Mutating a nanobody against a DNA alkylation repair protein

The target was a DNA alkylation repair protein from Trichococcus flocculiformis.

Target sequence: GFKSKTDTVLLEEIIKNNLNQKEFFINKAIGWSLRDFSKTNPVWVRAFISAHKDDLSSLSIREGSKYV

Starting nanobody, numbered sequentially and not by an antibody scheme: DVQLVESGGGLVQPGGSLRLSCAASGRISSNAPMGWFRQAPGKAREFVVAIGGSGSTADAVSLEGRFTISRDNAKNTVYLQINSLRPEDTAVYYCASVVRIGGGYYYPSSFEQYWGQGTLVTVSS

The predicted pose of the binder on its target:
């Protein structure tokens, strides 16, 4: 186990870097999925983004709202 | 089930090129977002490049455009073309996909990320 603050700081940095890469890919996927669906139902996607702008990442909003 | 199978790894010399493949099956539809990550010895796994169902792509800026993703929807397969290979590109390369689970919602919790087993690329003279 970790015995010092320095060891736990390094572990936390490694975990955060891995989460940031996963978060980026997930948020891109969300945005692309919304953009793709907006080709079929743009009204729904526009309403969804507006209703959930505080819950969606800025990346997902930017990618998903391209056609609405 | 979900299955991602990478292939094409191997030993190459600096300056060379290599093409990796990732065949997807199971719940991974032909329009699911897919991408590539890599993990060098002793380092954290890092994002390389991704492609969406409609062909939009995103890549890590630090890789200077040497990594290109493409998709063959008929084969449900994505490819990673790696050009101008350098020793620092030595890593296990992982295919990844994101699948929407349940609901009709587009929150992060409504998506699940899956990984392949990885394929080793070694760049050495």
């Amino acid at each position: 186990g970790f015995k010092s603050k320095t060891d736990t700081v390094l572990l936390e940095e490694i975990i955060k870097n891995n989460l940031n890469q996963k978060e980026f890919f997930i948020n891109k996927a969300i945005g692309w999925s919304l953009r793709d669906f907006s080709k079929t139902n743009p009204v729904w996607v526009r309403a969804f983004i507006s209703a959930h702008k505080d819950d969606l990442s800025s990346l997902s909003i930017r990618e998903g709202s391209k056609y609405v | 089930d979900v299955q991602l199978v990478e292939s094409g790894g191997g030993l190459v010399q600096p300056g060379g090129s290599l093409r990796l493949s990732c065949a997807a099956s199971g719940r991974i539809s032909s329009n699911a977002p897919m991408g590539w990550f890599r993990q060098a010895p002793g380092k954290a796994r890092e994002f390389v490049v991704a492609i969406g169902g409609s062909g939009s792509t995103a890549d890590a800026v630090s890789l200077e455009g040497r990594f290109t993703i493409s998709r063959d929807n008929a084969k449900n397969t994505v490819y990673l073309q790696i050009n101008s290979l350098r020793p620092e590109d030595t890593a296990v390369y992982y295919c990844a996909s994101v699948v929407r689970i349940g609901g009709g919602y587009y929150y992060p919790s409504s998506f699940e990320q899956y990984w392949g087993q990885g394929t080793l690329v070694t760049v050495s003279s």

All structures and outcomes here were computed, by predicting each complex and assessing its interface, and none was measured.

The first candidate was A50Y+F111M, and it was predicted to bind worse than the starting design. Binder A50 in CDR2 had rested against target F25 and W32, while F111 in CDR3 lay against target I30 and S33. The mutant could not be placed reliably, so its contacts were unknown. Tyrosine may have been too large for the alanine's space, but the two mutations were not tested separately. The starting design remained the incumbent.

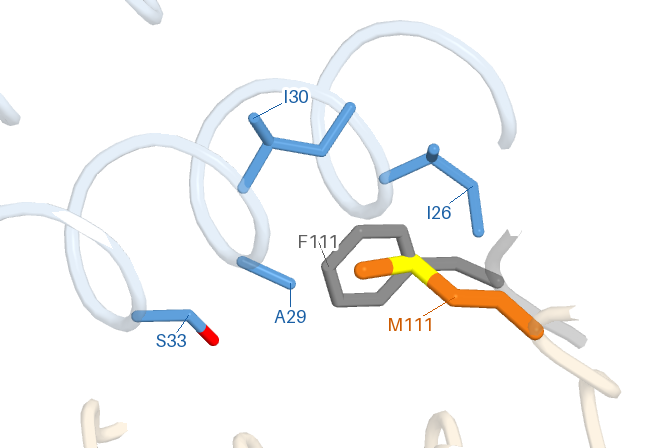
F111M overlaid on the earlier pose, with the old side chain in gray, the new one in orange, and target I26, A29, I30 and S33 in blue. These views use one predicted model apiece and draw its polar contacts as dashes; the text counts only contacts that most of the models share.

V98I+Y105M left predicted binding about the same. Both positions were in CDR3. Isoleucine at 98 met target F25, I26 and A29 just as valine had, which suggested room for one extra carbon on a branched hydrophobic side chain. Binder Y105 had only grazed target F48, and methionine found no lasting contact. Neither mutation was kept.

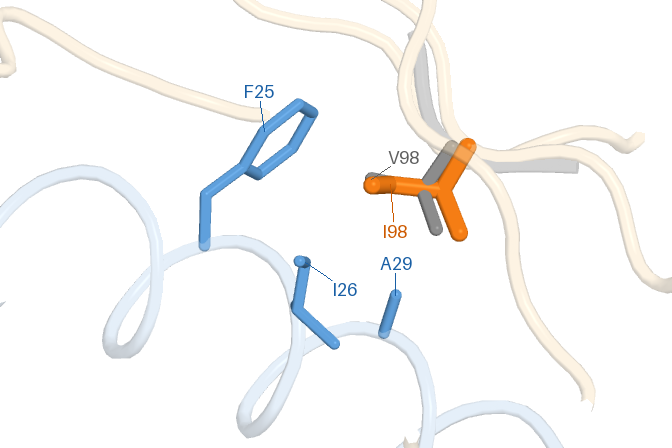
V98I beside target F25, I26 and A29.

For I28T+Q113I, the predicted effect was positive. Binder position 28 in CDR1 made no consistent contact before or after. In CDR3, I113 took over the glutamine's contacts with target K22, F25 and I26, and the binder's framework F47 gained contact with F25. Isoleucine plausibly suited this largely nonpolar patch better than an amide did, although a contribution from I28T could not be excluded. This candidate became the incumbent.

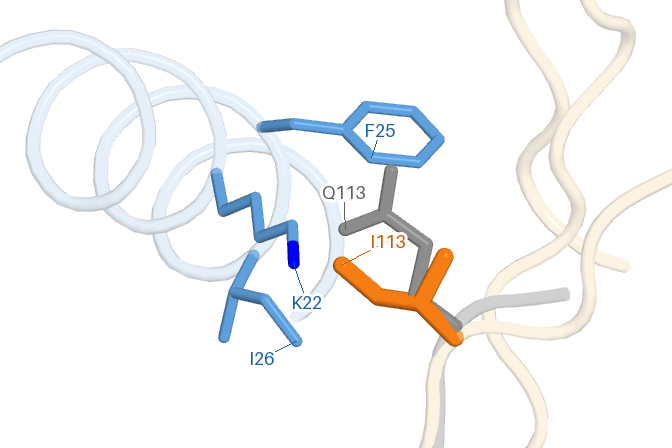
Q113I with target K22, F25 and I26.

G35N+T57D+P108G was predicted to bind far worse. In the incumbent, G35 in CDR1 had brushed target F25, T57 in CDR2 had brushed target W32, and P108 in CDR3 had sat against target I30. No dependable model of the new complex emerged. Polar groups beside aromatic rings could have been costly, as could replacing a rigid proline with a flexible glycine. The candidate was discarded.

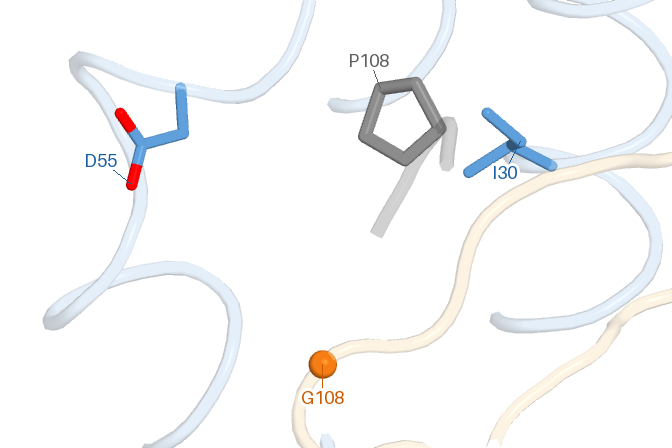
P108G overlaid on the earlier pose, with target I30 and D55.

The single mutation A96Y had a large negative predicted effect. Binder A96, at the base of CDR3, had been in direct contact with target F25, and with tyrosine there the binding arrangement became uncertain. The likeliest reading was steric: a methyl group left room for the target's ring, whereas a second ring competed for the same space. The incumbent kept its alanine.

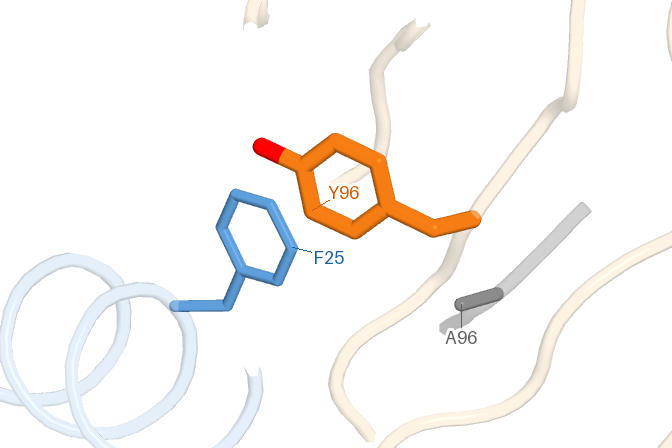
A96Y next to target F25.

Y107L, also tested alone, was predicted to bind better. This CDR3 position lay against target F48 and H52 with either side chain, and the binder's framework F37 picked up target K22. A smaller, wholly nonpolar residue may have fitted more comfortably, though the unchanged local partners did not explain the gain. Y107L was carried forward.

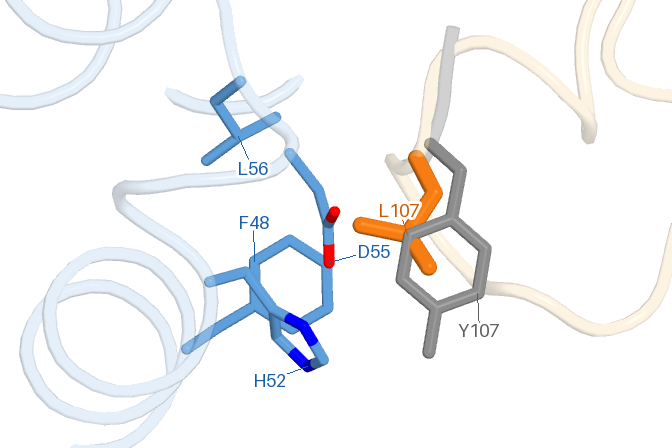
Y107L among target F48, H52, D55 and L56.

Next came G35D+I51G+V98H, whose predicted effect was strongly negative. Binder V98 had nestled against target F25, I26 and A29, while binder G35 and I51 had lightly touched target F25 and W32, respectively. The mutant's placement was too uncertain to read contacts from. An acid and a polar ring probably suited the hydrophobic surroundings of F25 poorly, and glycine at 51 may have loosened CDR2. The incumbent stood.

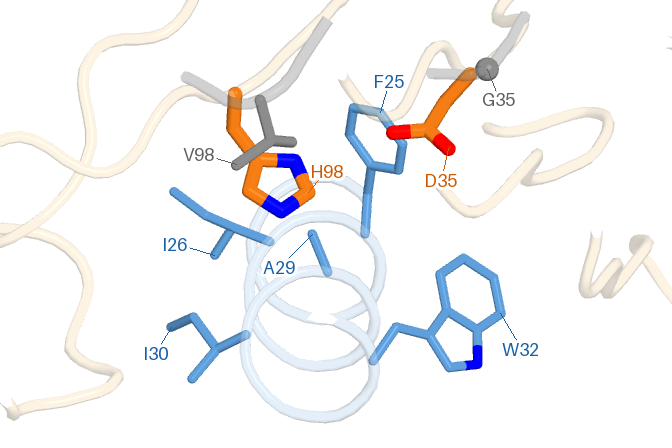
V98H and G35D overlaid on the earlier pose, with target F25, I26, A29, I30 and W32.

With G52A+Y105L, the nanobody was predicted to bind worse. Alanine at 52 in CDR2 made fuller contact with target W32 than glycine had, and binder P33 and L107 gained target W32 and L56, respectively. However, binder S56 lost both its contact with W32 and its hydrogen bond to target R35, and binder S54 lost its hydrogen bond to target D36. In CDR3, Y105 had by then been lying against target W44 and F48, but leucine reached only F48. The losses apparently outweighed the new packing, and both mutations were dropped.

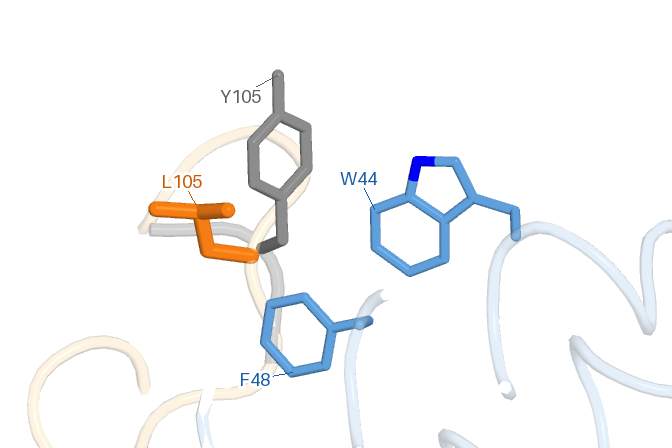
Y105L with target W44 and F48.

The predicted effect of S56E+F111L was neutral. Glutamate at binder position 56 stayed against target W32 and replaced the serine's hydrogen bond to target R35 with a salt bridge. Leucine at 111 preserved the contact with target I30. Elsewhere, binder L107 gained target L56 while binder Y106 lost target F37. Salt bridges often give little net benefit because both charges must shed water, which may have applied here. The incumbent was unchanged.

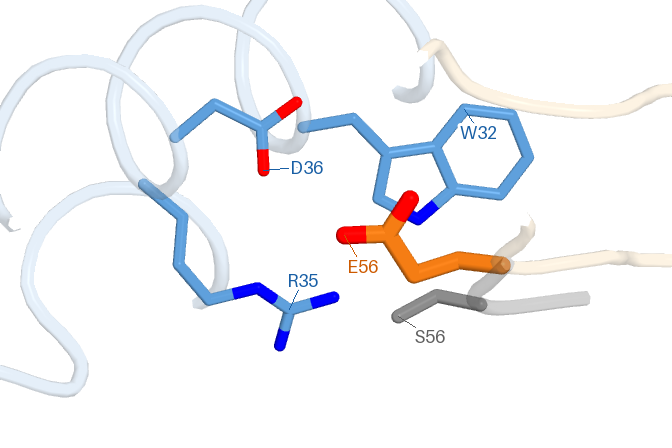
S56E near target W32, R35 and D36.

On its own, P33S had a negative predicted effect. Proline and serine at this CDR1 position both touched target A29, so the contacts offered no explanation. Any cost from losing proline's rigidity could have depended on the surrounding sequence. The candidate was set aside.

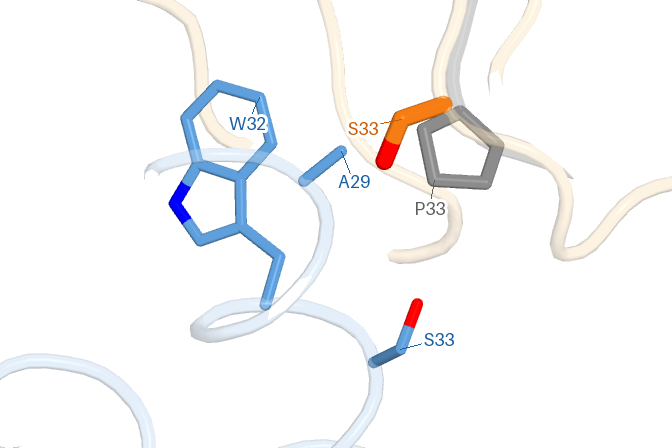
Binder P33S with target A29, W32 and S33.

I51A+S54G+I101R was predicted to bind better. Binder position 51 still only skimmed target W32, and position 101 in CDR3 had no stable partner either way. Binder S54 gave up its hydrogen bond to target D36, leaving glycine in faint contact with target D36 and K39. Meanwhile, binder F111 gained target S33, and binder Y105 eased away from target W44 and F48. These contacts did not readily account for the improvement, though smaller residues may have let CDR2 settle differently. All three mutations entered the incumbent.

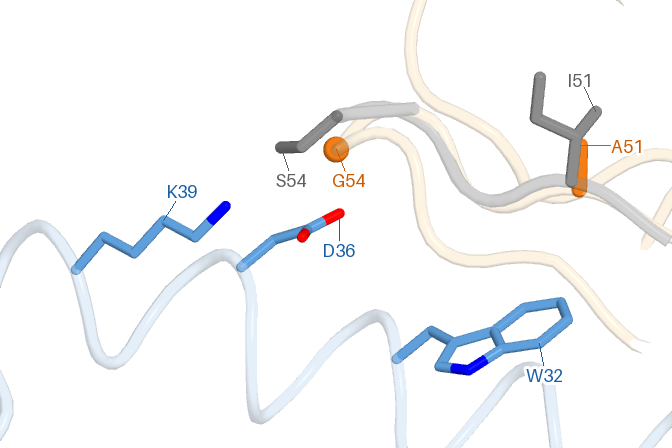
S54G and I51A with target W32, D36 and K39.

For S56K+V98L+L107T, predicted binding was much worse. Lysine at 56 still touched target W32, but it put a positive charge beside target R35, where serine had made a hydrogen bond. Leucine at 98 kept target F25 and I26 but lost A29. Threonine at 107 made only glancing contacts around target F48, H52 and L56, which leucine had covered, and binder F111 lost target S33. Charge repulsion and poorer packing probably both contributed, and nothing was retained.

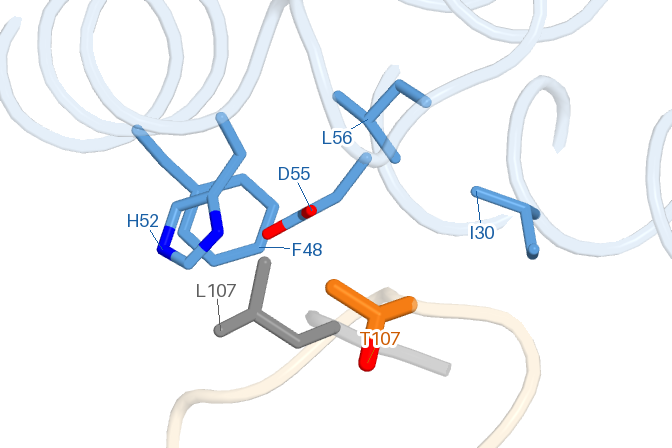
L107T with target I30, F48, H52, D55 and L56.

P33S+Y105G+E112K gave a positive predicted effect. This time binder S33 touched target F25 as well as A29, and framework R45 regained a backbone hydrogen bond to target N18 that the starting design had also made. In CDR3, glycine at 105 gave up a marginal contact with target F48, and position 112 had no regular contact as either residue. Since P33S alone had been unfavorable in an earlier incumbent, either its effect depended on context or the other mutations outweighed it. The three were carried forward together.

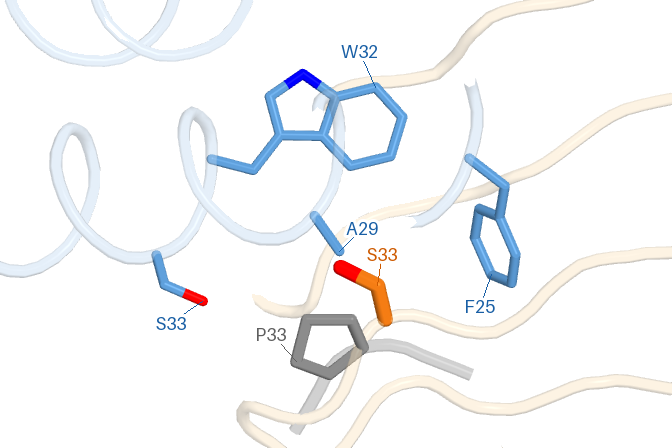
Binder P33S with target F25, A29, W32 and S33.

G35Y+A58L+I113F was predicted to bind far worse. Tyrosine at 35 lay against target F25 and hydrogen bonded to its backbone, but the nanobody shifted on the target. Binder position 58 in CDR2 moved from target W32 to F24, and phenylalanine at 113 held only target K22, losing F25 and I26. Binder S33 also lost target F25, binder F37 lost target K22, and the bond from binder R45 to target N18 disappeared. The added bulk seemed to have pushed the surfaces out of register, so the incumbent stayed.

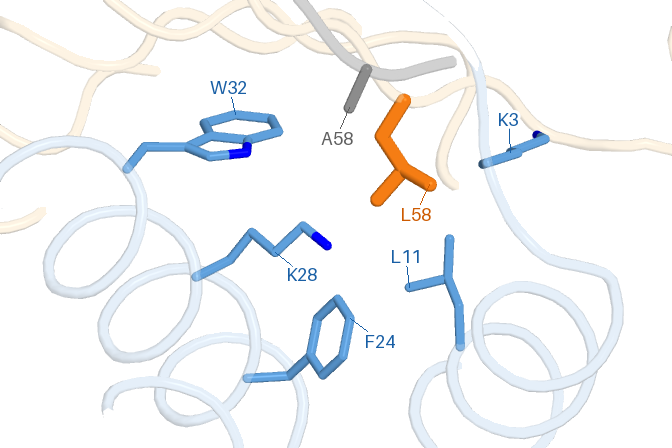
A58L with target K3, L11, F24, K28 and W32.

The predicted effect of G35Y+P108A was strongly negative. Binder G35 had lain at the edge of target F25 and binder P108 against target I30, and the mutant yielded no trustworthy pose. Every candidate that replaced G35 had fared much worse, consistent with little room for a side chain there. That position was never mutated alone, however, and losing the proline could also have mattered. The pair was rejected.

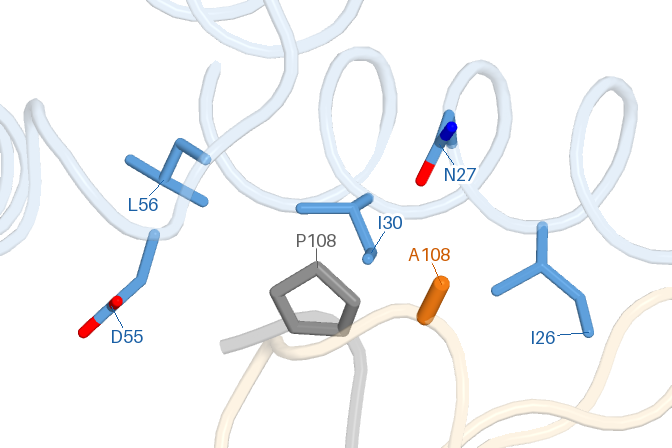
P108A overlaid on the earlier pose, with target I26, N27, I30, D55 and L56.

M34F+G52S+F111N was predicted to bind much worse. Binder F111 had covered target I30 and S33, while M34 in CDR1 and G52 in CDR2 had only fleetingly met target F25 and W32, respectively. The new interface could not be modelled with confidence. Leucine at 111 had been tolerated in an earlier pair, so asparagine may have removed needed hydrophobic surface, though the other mutations could have disturbed their loops. None was adopted.

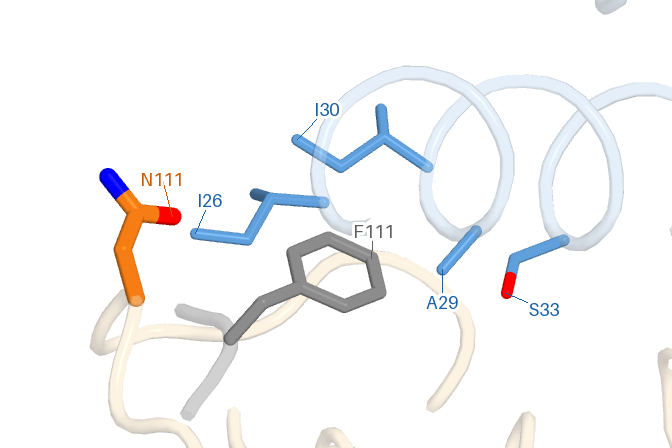
F111N with target I26, A29, I30 and S33.

The best design overall was therefore I28T+P33S+I51A+S54G+I101R+Y105G+Y107L+E112K+Q113I. It was predicted to bind far better than the starting nanobody, and its interface was modelled with confidence.

Final sequence: DVQLVESGGGLVQPGGSLRLSCAASGRTSSNASMGWFRQAPGKAREFVVAAGGGGSTADAVSLEGRFTISRDNAKNTVYLQINSLRPEDTAVYYCASVVRRGGGGYLPSSFKIYWGQGTLVTVSS

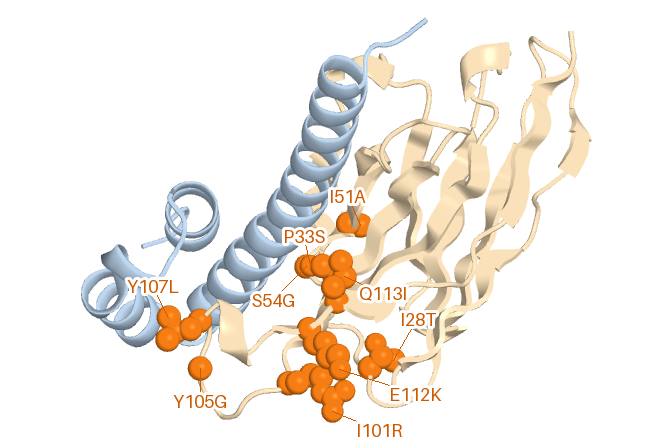
The whole final complex, with the target in pale blue, the binder in pale orange, and side chains that differ from the start as orange spheres.

Taken together, the predictions favored a close hydrophobic fit around target F25 and its helical neighbors. Small binder residues (S33, G35, A50 and A96) appeared to leave room for that ring, while framework aromatics F37 and F47 and the branched aliphatics V98 and I113 surrounded it. Backbone hydrogen bonds from binder R45 and F47 reached target N18 and Q21.

Along CDR3, the predictions favored nonpolar coverage: aromatic Y106 against target S33, L34, F37, W44 and F48, leucine at 107 against target F48, H52 and L56, and P108 with a hydrophobic residue at 111 against target I30. In CDR2 they favored small side chains, with A50, S56 and A58 against target W32, S56 hydrogen bonded to target R35, and the backbone of G54 bonded to target D36 in the final model.

The clearest thing to avoid was a bulky ring at binder position 96. With less certainty, because these mutations came in groups, the predictions also disfavored side chains at 35, added bulk at 50 or 58, a positive charge at 56, loss of the proline at 108, and polar replacements at 98, 107 or 111.